Fitting a minibinder to a bacterial STAS domain protein

A tryptophan sits among the leucines and valines of a largely helical surface on a bacterial STAS domain-containing protein. That protein was the target for a 65-residue minibinder. Every structure and outcome here was computed, and none was checked by experiment.

The target: MLKLLLRDGEAFEGETALDLVRAMKGASMLSDVKDVLHYVAAVQGRLKEIEGIELTLTGEKLDDRCESFARELERLGLARLQHLSGADLDQVEHMVRETARLLNAGDLPGAWKFLRPKLRLTPDELGELDRRVGLHTKKED

The starting binder: SSYIALLAAIFSALIYAVENGKKFTEETVREVIDEIKKKYGDDPEMKKLIERVEKTLLEAAKKKQ

The predicted pose of the binder on its target:
């Protein structure tokens, strides 16, 4: 499931990136453009010509190209993309269950050791949490 | 990528609560989740994910014995 939130609050959904962009095309002033691929190219061209904004689109398969389009809109601050695949949800569930198990056992250092490589924190955020968890575990120093 | 930020916020809050002497309980989970909902609750997909995470955390917190 993919969702794209534009800056004006307009939102589009699709099970695939193609379905998402198809919904965008249907709601747009460019809905009469031949197909999704032509729609993506037309938006790319308009953004370059009118706004001076360059979309860098990749992918040869239509679904991959639609995903590239949605990700480029997000990278450029024109939209927010939410991508919650079944595999992503399984990973979230696994992280939550294992963290909860460790916290329920009172193993704060173990919980942090498990989470640390998975949370992709900045060096500053990582250092702060390492210190705070370390203070909790270093009661004798 | 945005779900990783959500998870970081939730787990950081839980770690900080436990660091400050709170126990991993349903009450603590609800307190943390309520704060996260204030930050992320306007986004329907994030709200849905928060509710899934809350359910799993509450189930784990109930398992005391």
């Amino acid at each position: 499931m993919l969702k794209l939130l534009l800056r004006d609050g307009e939102a589009f959904e699709g099970e695939t990136a193609l379905d998402l962009v198809r919904a965008m095309k249907g709601a747009s002033m460019l809905s009469d453009v031949k197909d999704v691929l032509h729609y993506v190219a037309a938006v790319q061209g308009r953004l370059k010509e009118i706004e001076g904004i360059e979309l860098t689109l990749t992918g040869e398969k239509l679904d991959d190209r639609c995903e590239s389009f949605a990700r480029e809109l997000e990278r450029l601050g024109l939209a927010r993309l939410q991508h919650l695949s079944g595999a992503d949800l399984d990973q979230v569930e696994h992280m939550v269950r294992e963290t909860a198990r460790l916290l329920n056992a009172g193993d704060l250092p173990g919980a942090w050791k498990f989470l640390r490589p998975k949370l992709r924190l900045t060096p500053d955020e990582l250092g702060e949490l390492d210190r705070r968890v370390g203070l909790h575990t270093k009661k004798e120093d | 990528s945005s779900y990783i930020a959500l998870l970081a916020a939730i787990f950081s809050a839980l770690i900080y609560a436990v660091e400050n002497g709170k126990k991993f309980t349903e009450e603590t989970v609800r307190e943390v989740i309520d704060e996260i909902k204030k930050k992320y609750g306007d986004d329907p997909e994030m709200k849905k994910l928060i509710e899934r995470v809350e359910k799993t955390l509450l189930e784990a917190a109930k398992k005391k014995q």

At the start, the binder's first helix lay along a greasy stretch of the target that included M95, L108, L115 and L119, and its third helix crossed the target's V96. Each candidate was built on the best design so far and compared with it.

The first candidate combined V53L and K63F in the third helix. V53 had rested on the target's V96, and K63 had grazed its N104. With these substitutions, predicted binding dropped, and the pair was discarded. The candidate could not be placed reliably. Leucine may have crowded V96, though K63F could equally have been responsible.

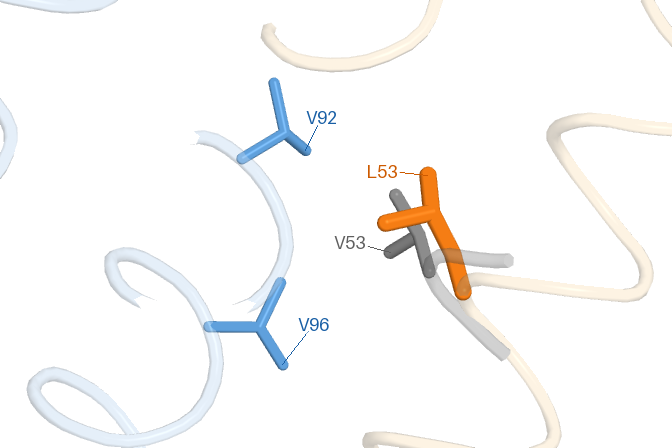
V53L beside the target's V92 and V96, with the old side chain gray, the new one orange and target residues blue. Throughout, dashed lines are the polar contacts of just the one model drawn; some don't hold up in repeat predictions, and the text doesn't count them.

Next came V18F and E45L. V18, in the first helix, had touched the target's L108, while E45, in the third, had skimmed its M1 and K3. The modelled interaction was greatly reinforced, and both were kept. F18 spanned the target's L103, L108 and H136, and L45 settled against its K3, Q82 and L84. The binder's F11 also shifted from the target's M95 and V96 toward L108 and W112. Either substitution may have helped by burying more nonpolar surface.

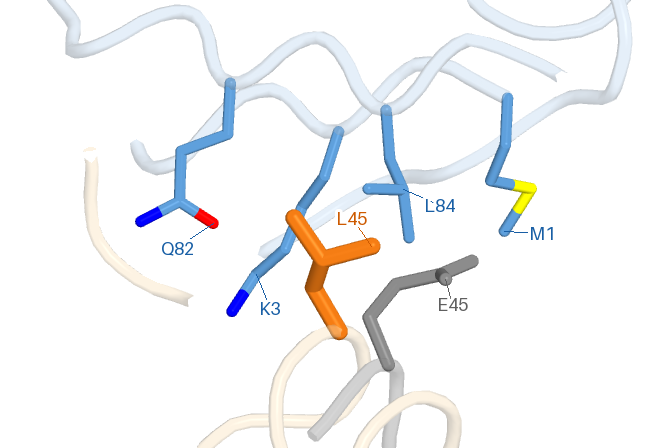
E45L with the target's M1, K3, Q82 and L84.

L45M was then paired with K64L. L45 had held its new place by the target's L84, and K64, near the binder's end, had hydrogen-bonded to the backbone of the target's N104. The predicted complex weakened sharply, so neither stayed. No dependable arrangement emerged, leaving the loss of that hydrogen bond as just one possible cause.

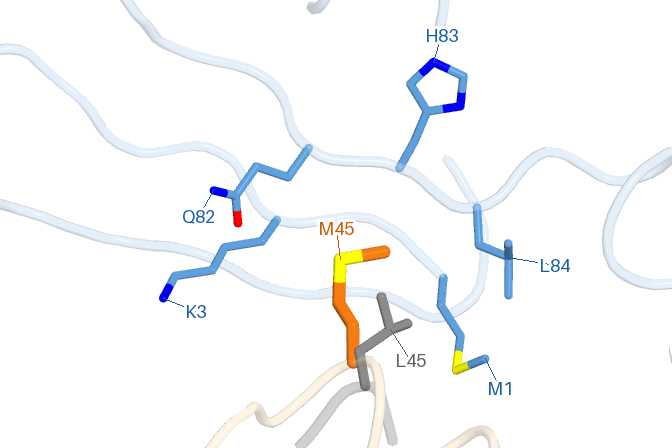
L45M near the target's M1, K3, Q82 and L84.

Another candidate carried E19K and K64S. E19, in the first helix, had formed a salt bridge with the target's R132, and K64 had bonded to its N104. This one was computed to be far worse and was dropped. Its position on the target was uncertain, but putting a positive charge opposite an arginine plausibly turned attraction into repulsion.

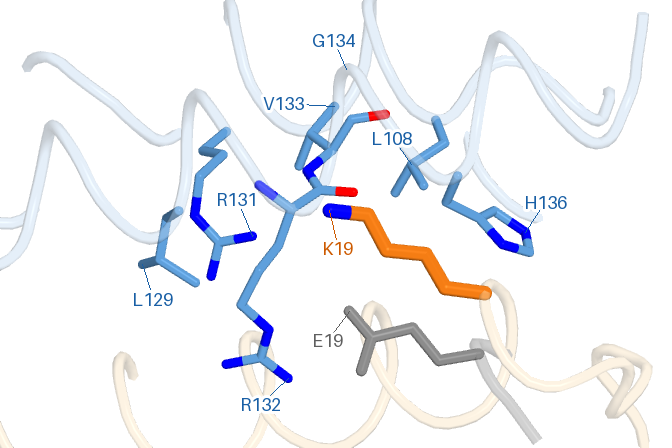
E19K, laid onto the earlier design's pose, near the target's R132, V133 and H136.

Y3P and S12E both fell in the first helix. Y3 had touched the target's D88 and V92 and hydrogen-bonded to Q91, while S12 had hydrogen-bonded to its R132. Affinity was expected to increase, and both were carried forward. P3 met the target's L84, and E12 made a salt bridge with R132. Elsewhere, the binder's R52 paired with the target's D90. The added charge pairing may explain the gain, although proline is also often comfortable at the start of a helix.

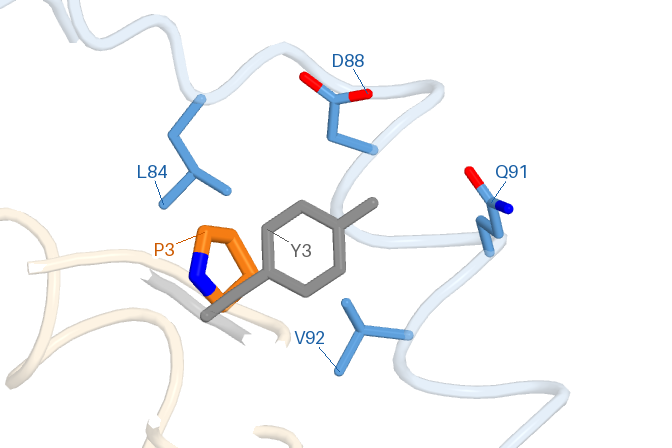
Y3P with the target's L84, D88, Q91 and V92.

E19K returned alongside L49G. E19 had still been paired with the target's R132, and L49, in the third helix, had covered its L89 and V92. The modelled complex seemed much more loosely bound, and the candidate was set aside. K19 traded the salt bridge for a hydrogen bond to the backbone of the target's V133, and G49 kept no lasting contact. Charge reversal was again a suspect, but glycine also removes packing and tends to loosen helices.

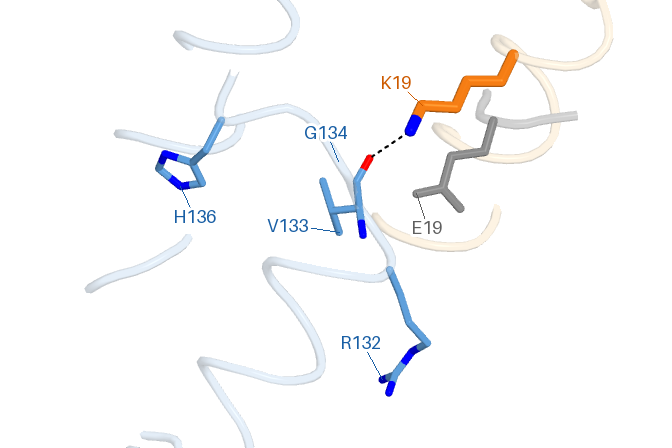
E19K beside the target's R132, V133 and H136.

F11Y and L45I followed. F11, midway along the first helix, had nestled among the target's T99, L108, W112 and L115, while L45 had touched its M1, K3 and L84. Predicted binding fell steeply, and both were rejected. The model found no convincing placement. A hydroxyl may have been unwelcome in that oily pocket, or the branched isoleucine may have fitted poorly.

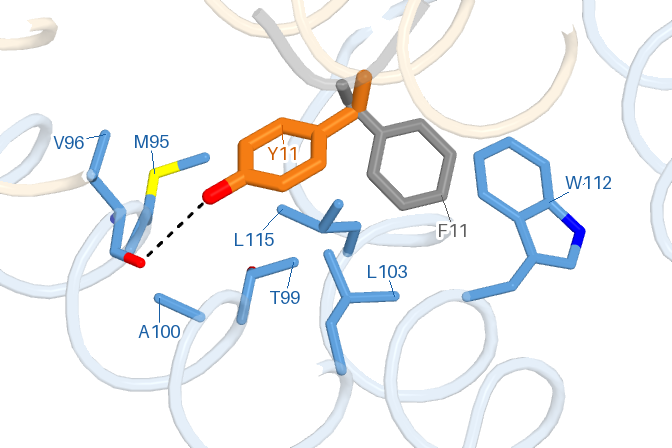
F11Y among the target's T99, L103, W112 and L115.

The next pair was F18H and K63G. F18 had lain across the target's L103, L108 and H136, whereas K63 had only brushed its N104. The computed interaction was badly undermined, so neither was kept. H18 retained just a faint contact with L108, and G63 still brushed N104. The smaller, more polar ring probably covered the leucines poorly, though glycine may also have frayed the helix end.

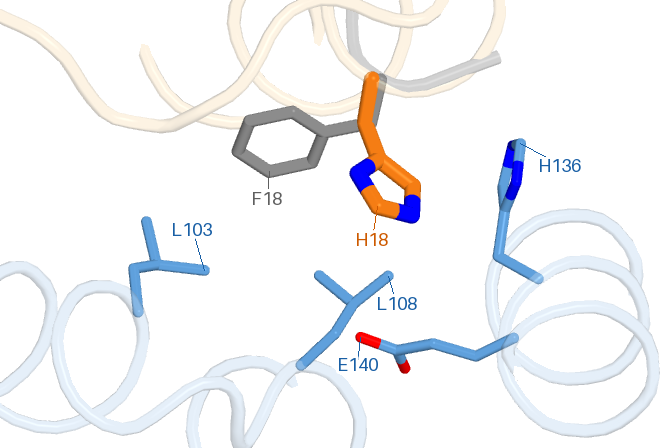
F18H with the target's L103, L108, H136 and E140.

I15L in the first helix came with A60V in the third. I15 had touched the target's L108 and R132, and A60 its A100. The predicted complex strengthened, making this the best design so far. L15 lay against the target's R132 and V133, while V60 reached both A100 and N104 and hydrogen-bonded to N104 through its backbone. The binder's E59 also gained a salt bridge with the target's R97. A snugger fit along either helix could account for the result.

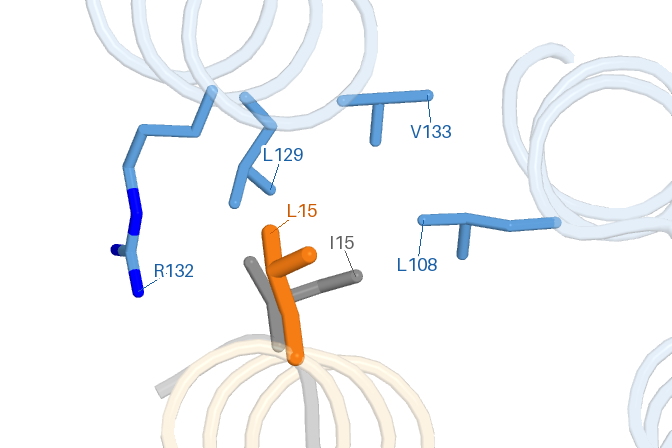
I15L with the target's L108, L129, R132 and V133.

I4L and L7M altered the early turns of the first helix. I4 had rested on the target's L119 and R120, and L7 on its M95 and V96. The computed result was roughly equivalent, and the originals remained. L4 exchanged L119 for M95, and M7 added the target's V92. These similar greasy side chains apparently rearranged contacts without a net benefit.

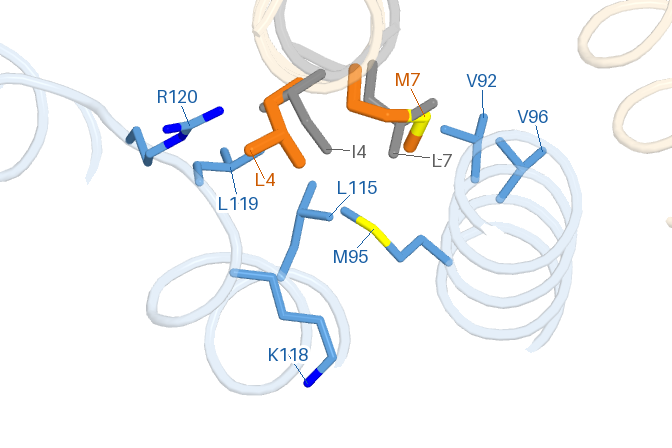
L7M and I4L near the target's V92, M95, V96, L119 and R120.

I4L was also tried with K64S. I4 had the same neighbors on the target, L119 and R120, and K64 by then only grazed its N104. Affinity was expected to stay put, and neither was adopted. L4 kept only R120, and S64 had no persistent partner. The lysine therefore seemed dispensable in this design, which hinted that E19K had been the trouble in the earlier pairing with K64S.

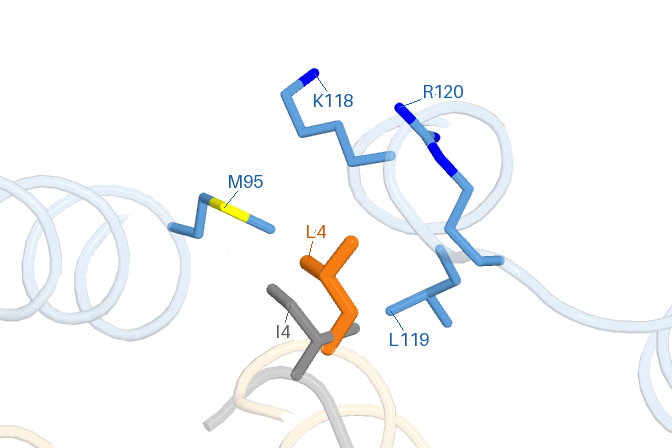
I4L with the target's M95, K118, L119 and R120.

E19D and K64S came next, replacing the glutamate paired with the target's R132 and the lysine skimming its N104. The modelled complex seemed more loosely bound, so both were dropped. D19 kept the salt bridge and hydrogen-bonded to the target's H136, and S64 bonded to N104. However, the binder's F18 lost H136, and its K23 lost a salt bridge with the target's E140. Since K64S had just been tolerated, the shorter acid was the likelier cause.

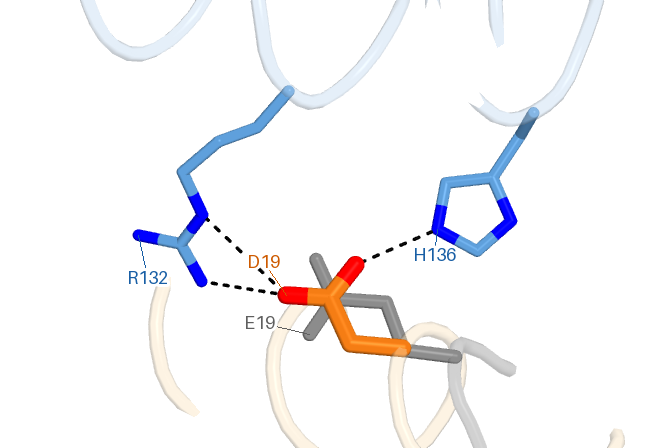
E19D with the target's R132 and H136.

Y40F and L45F made up another candidate. Y40, in the second helix, had no regular contact with the target, while L45 had leaned on the target's M1 and L84. Predicted binding held steady, and the pair was not taken up. F40 stayed out of the interface, and F45 touched the same residues as leucine, suggesting room for a ring but no reward for it.

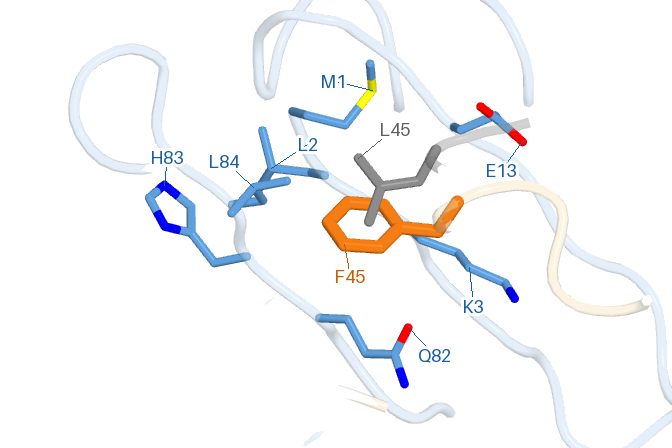
L45F near the target's M1, K3, Q82 and L84.

L14K was combined with K64Q. L14, in the first helix, had made only glancing contact with the target's L103, as had K64 with its N104. The predicted interaction was severely undermined, and the candidate was discarded. No trustworthy complex emerged. Such light contacts did not explain the loss, though a charge at position 14 may have disturbed the nonpolar face of the helix.

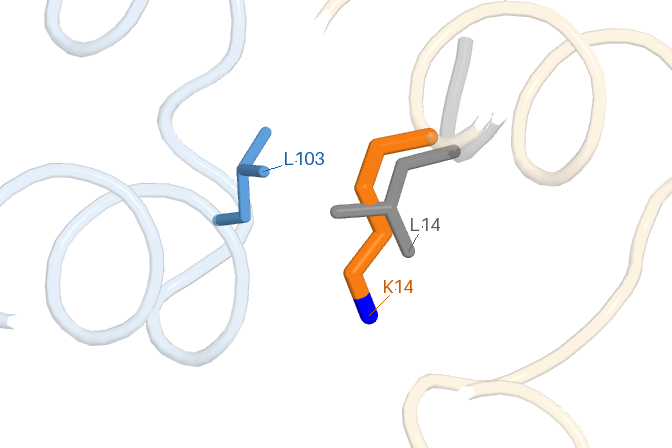
L14K beside the target's L103.

Then came D43E and V60Y. D43 had sat in a loop without a steady partner, and V60 against the target's A100 and N104. The modelled complex stayed about as strong as before, so the best design so far stood. E43 remained unengaged, while Y60 spread over the target's R97, A100 and R101. The binder's R52 lost its salt bridges to the target's D90 and E93, perhaps offsetting any gain.

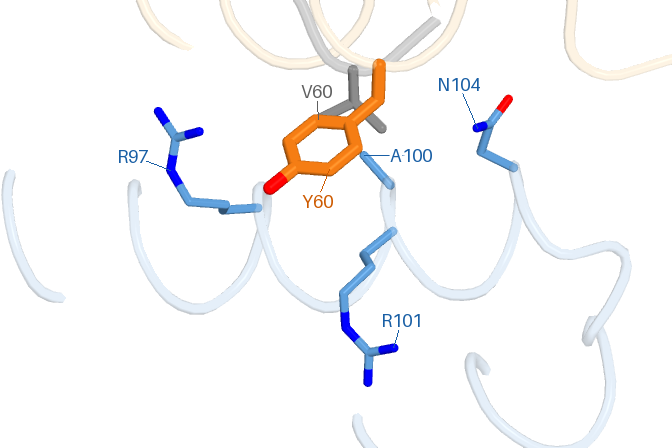
V60Y with the target's R97, A100, R101 and N104.

L57M and V60M both sat in the third helix, where L57 had touched the target's V96 and V60 its A100 and N104. The computed outcome was about level, and neither was retained. M57 kept V96, and M60 reached R97, A100 and R101, much as tyrosine had. Position 60 seemed to accept larger side chains without profiting from them.

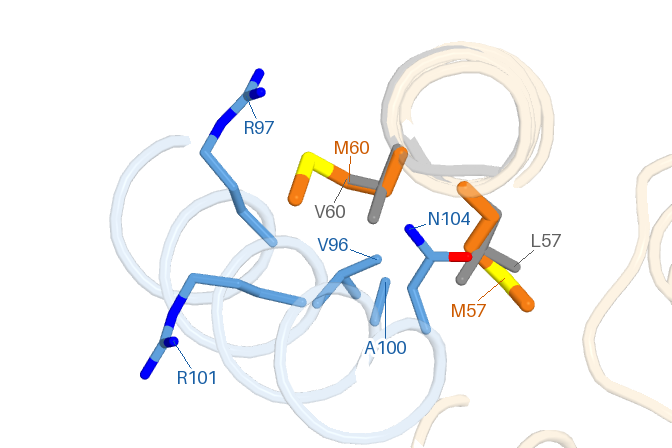
V60M and L57M with the target's V96, R97, A100, R101 and N104.

A8Y and F11Y placed tyrosines in the first helix. A8 had touched the target's L119, and F11 its L108, W112, L115 and V133. Affinity was expected to decrease, and the pair was rejected. Y8 reached the target's L119, L121 and L129, but Y11 lost L108 and V133. The hydroxyl may have unseated the ring, or the bulk at position 8 may have nudged the helix.

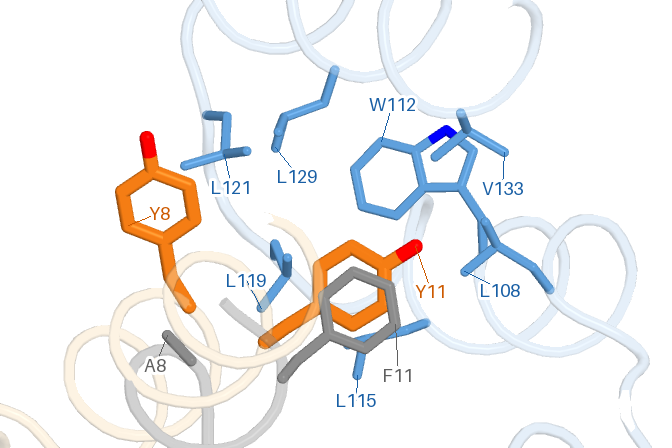
F11Y and A8Y among the target's L108, W112, L115, L119, L129 and V133.

F11I was paired with K64L. F11 had filled that same pocket by the target's W112, and K64 had lightly touched its N104. The predicted complex seemed far more loosely bound, and both were dropped. The model could not settle on a placement. Isoleucine may have underfilled the pocket, but K64L had already appeared in another large loss and could not be cleared.

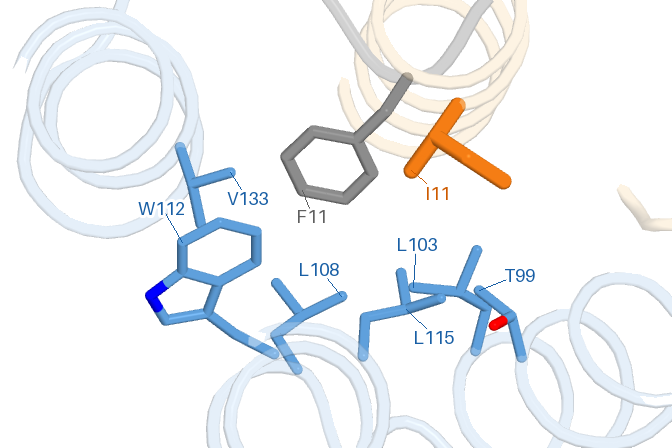
F11I with the target's L108, W112, L115 and V133.

The best design overall was the one reached with I15L and A60V, which also carried V18F, E45L, Y3P and S12E. It was predicted to bind far better than the starting design, with a confidently modelled interface.

The final binder: SSPIALLAAIFEALLYAFENGKKFTEETVREVIDEIKKKYGDDPLMKKLIERVEKTLLEVAKKKQ

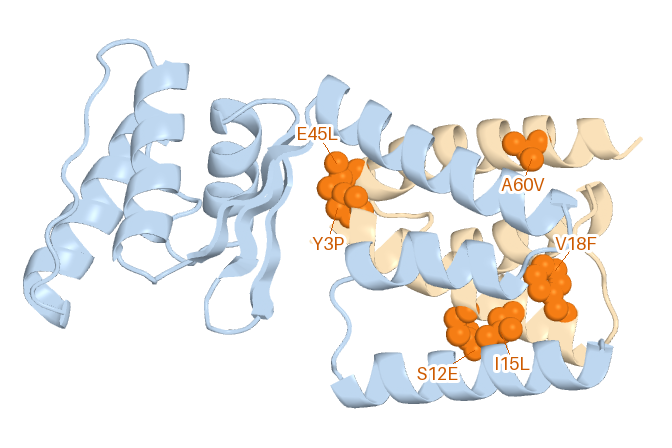
The whole final complex, with the target pale blue, the binder pale orange and side chains that differ from the start as orange spheres.

Because substitutions came in pairs, the lessons for single positions are inferences. The predictions favor a nonpolar face on the binder's first helix: phenylalanine at 11 by the target's W112 and L115, leucine at 15 by its V133, and phenylalanine at 18 over its L103 and L108. Beside that face, they favor glutamates at 12 and 19 to meet the target's R132.

On the binder's third helix, they favor leucine or phenylalanine at 45 by the target's L84, nonpolar residues at 49, 53 and 57 over its V92 and V96, and valine at 60 by its A100, where larger residues added nothing. The binder's R52 and E59 complement the target's D90, E93 and R97. The predictions argue against replacing F11, putting lysine at 14 or histidine at 18, reversing or shortening E19, and introducing glycine at 49 or leucine at 64.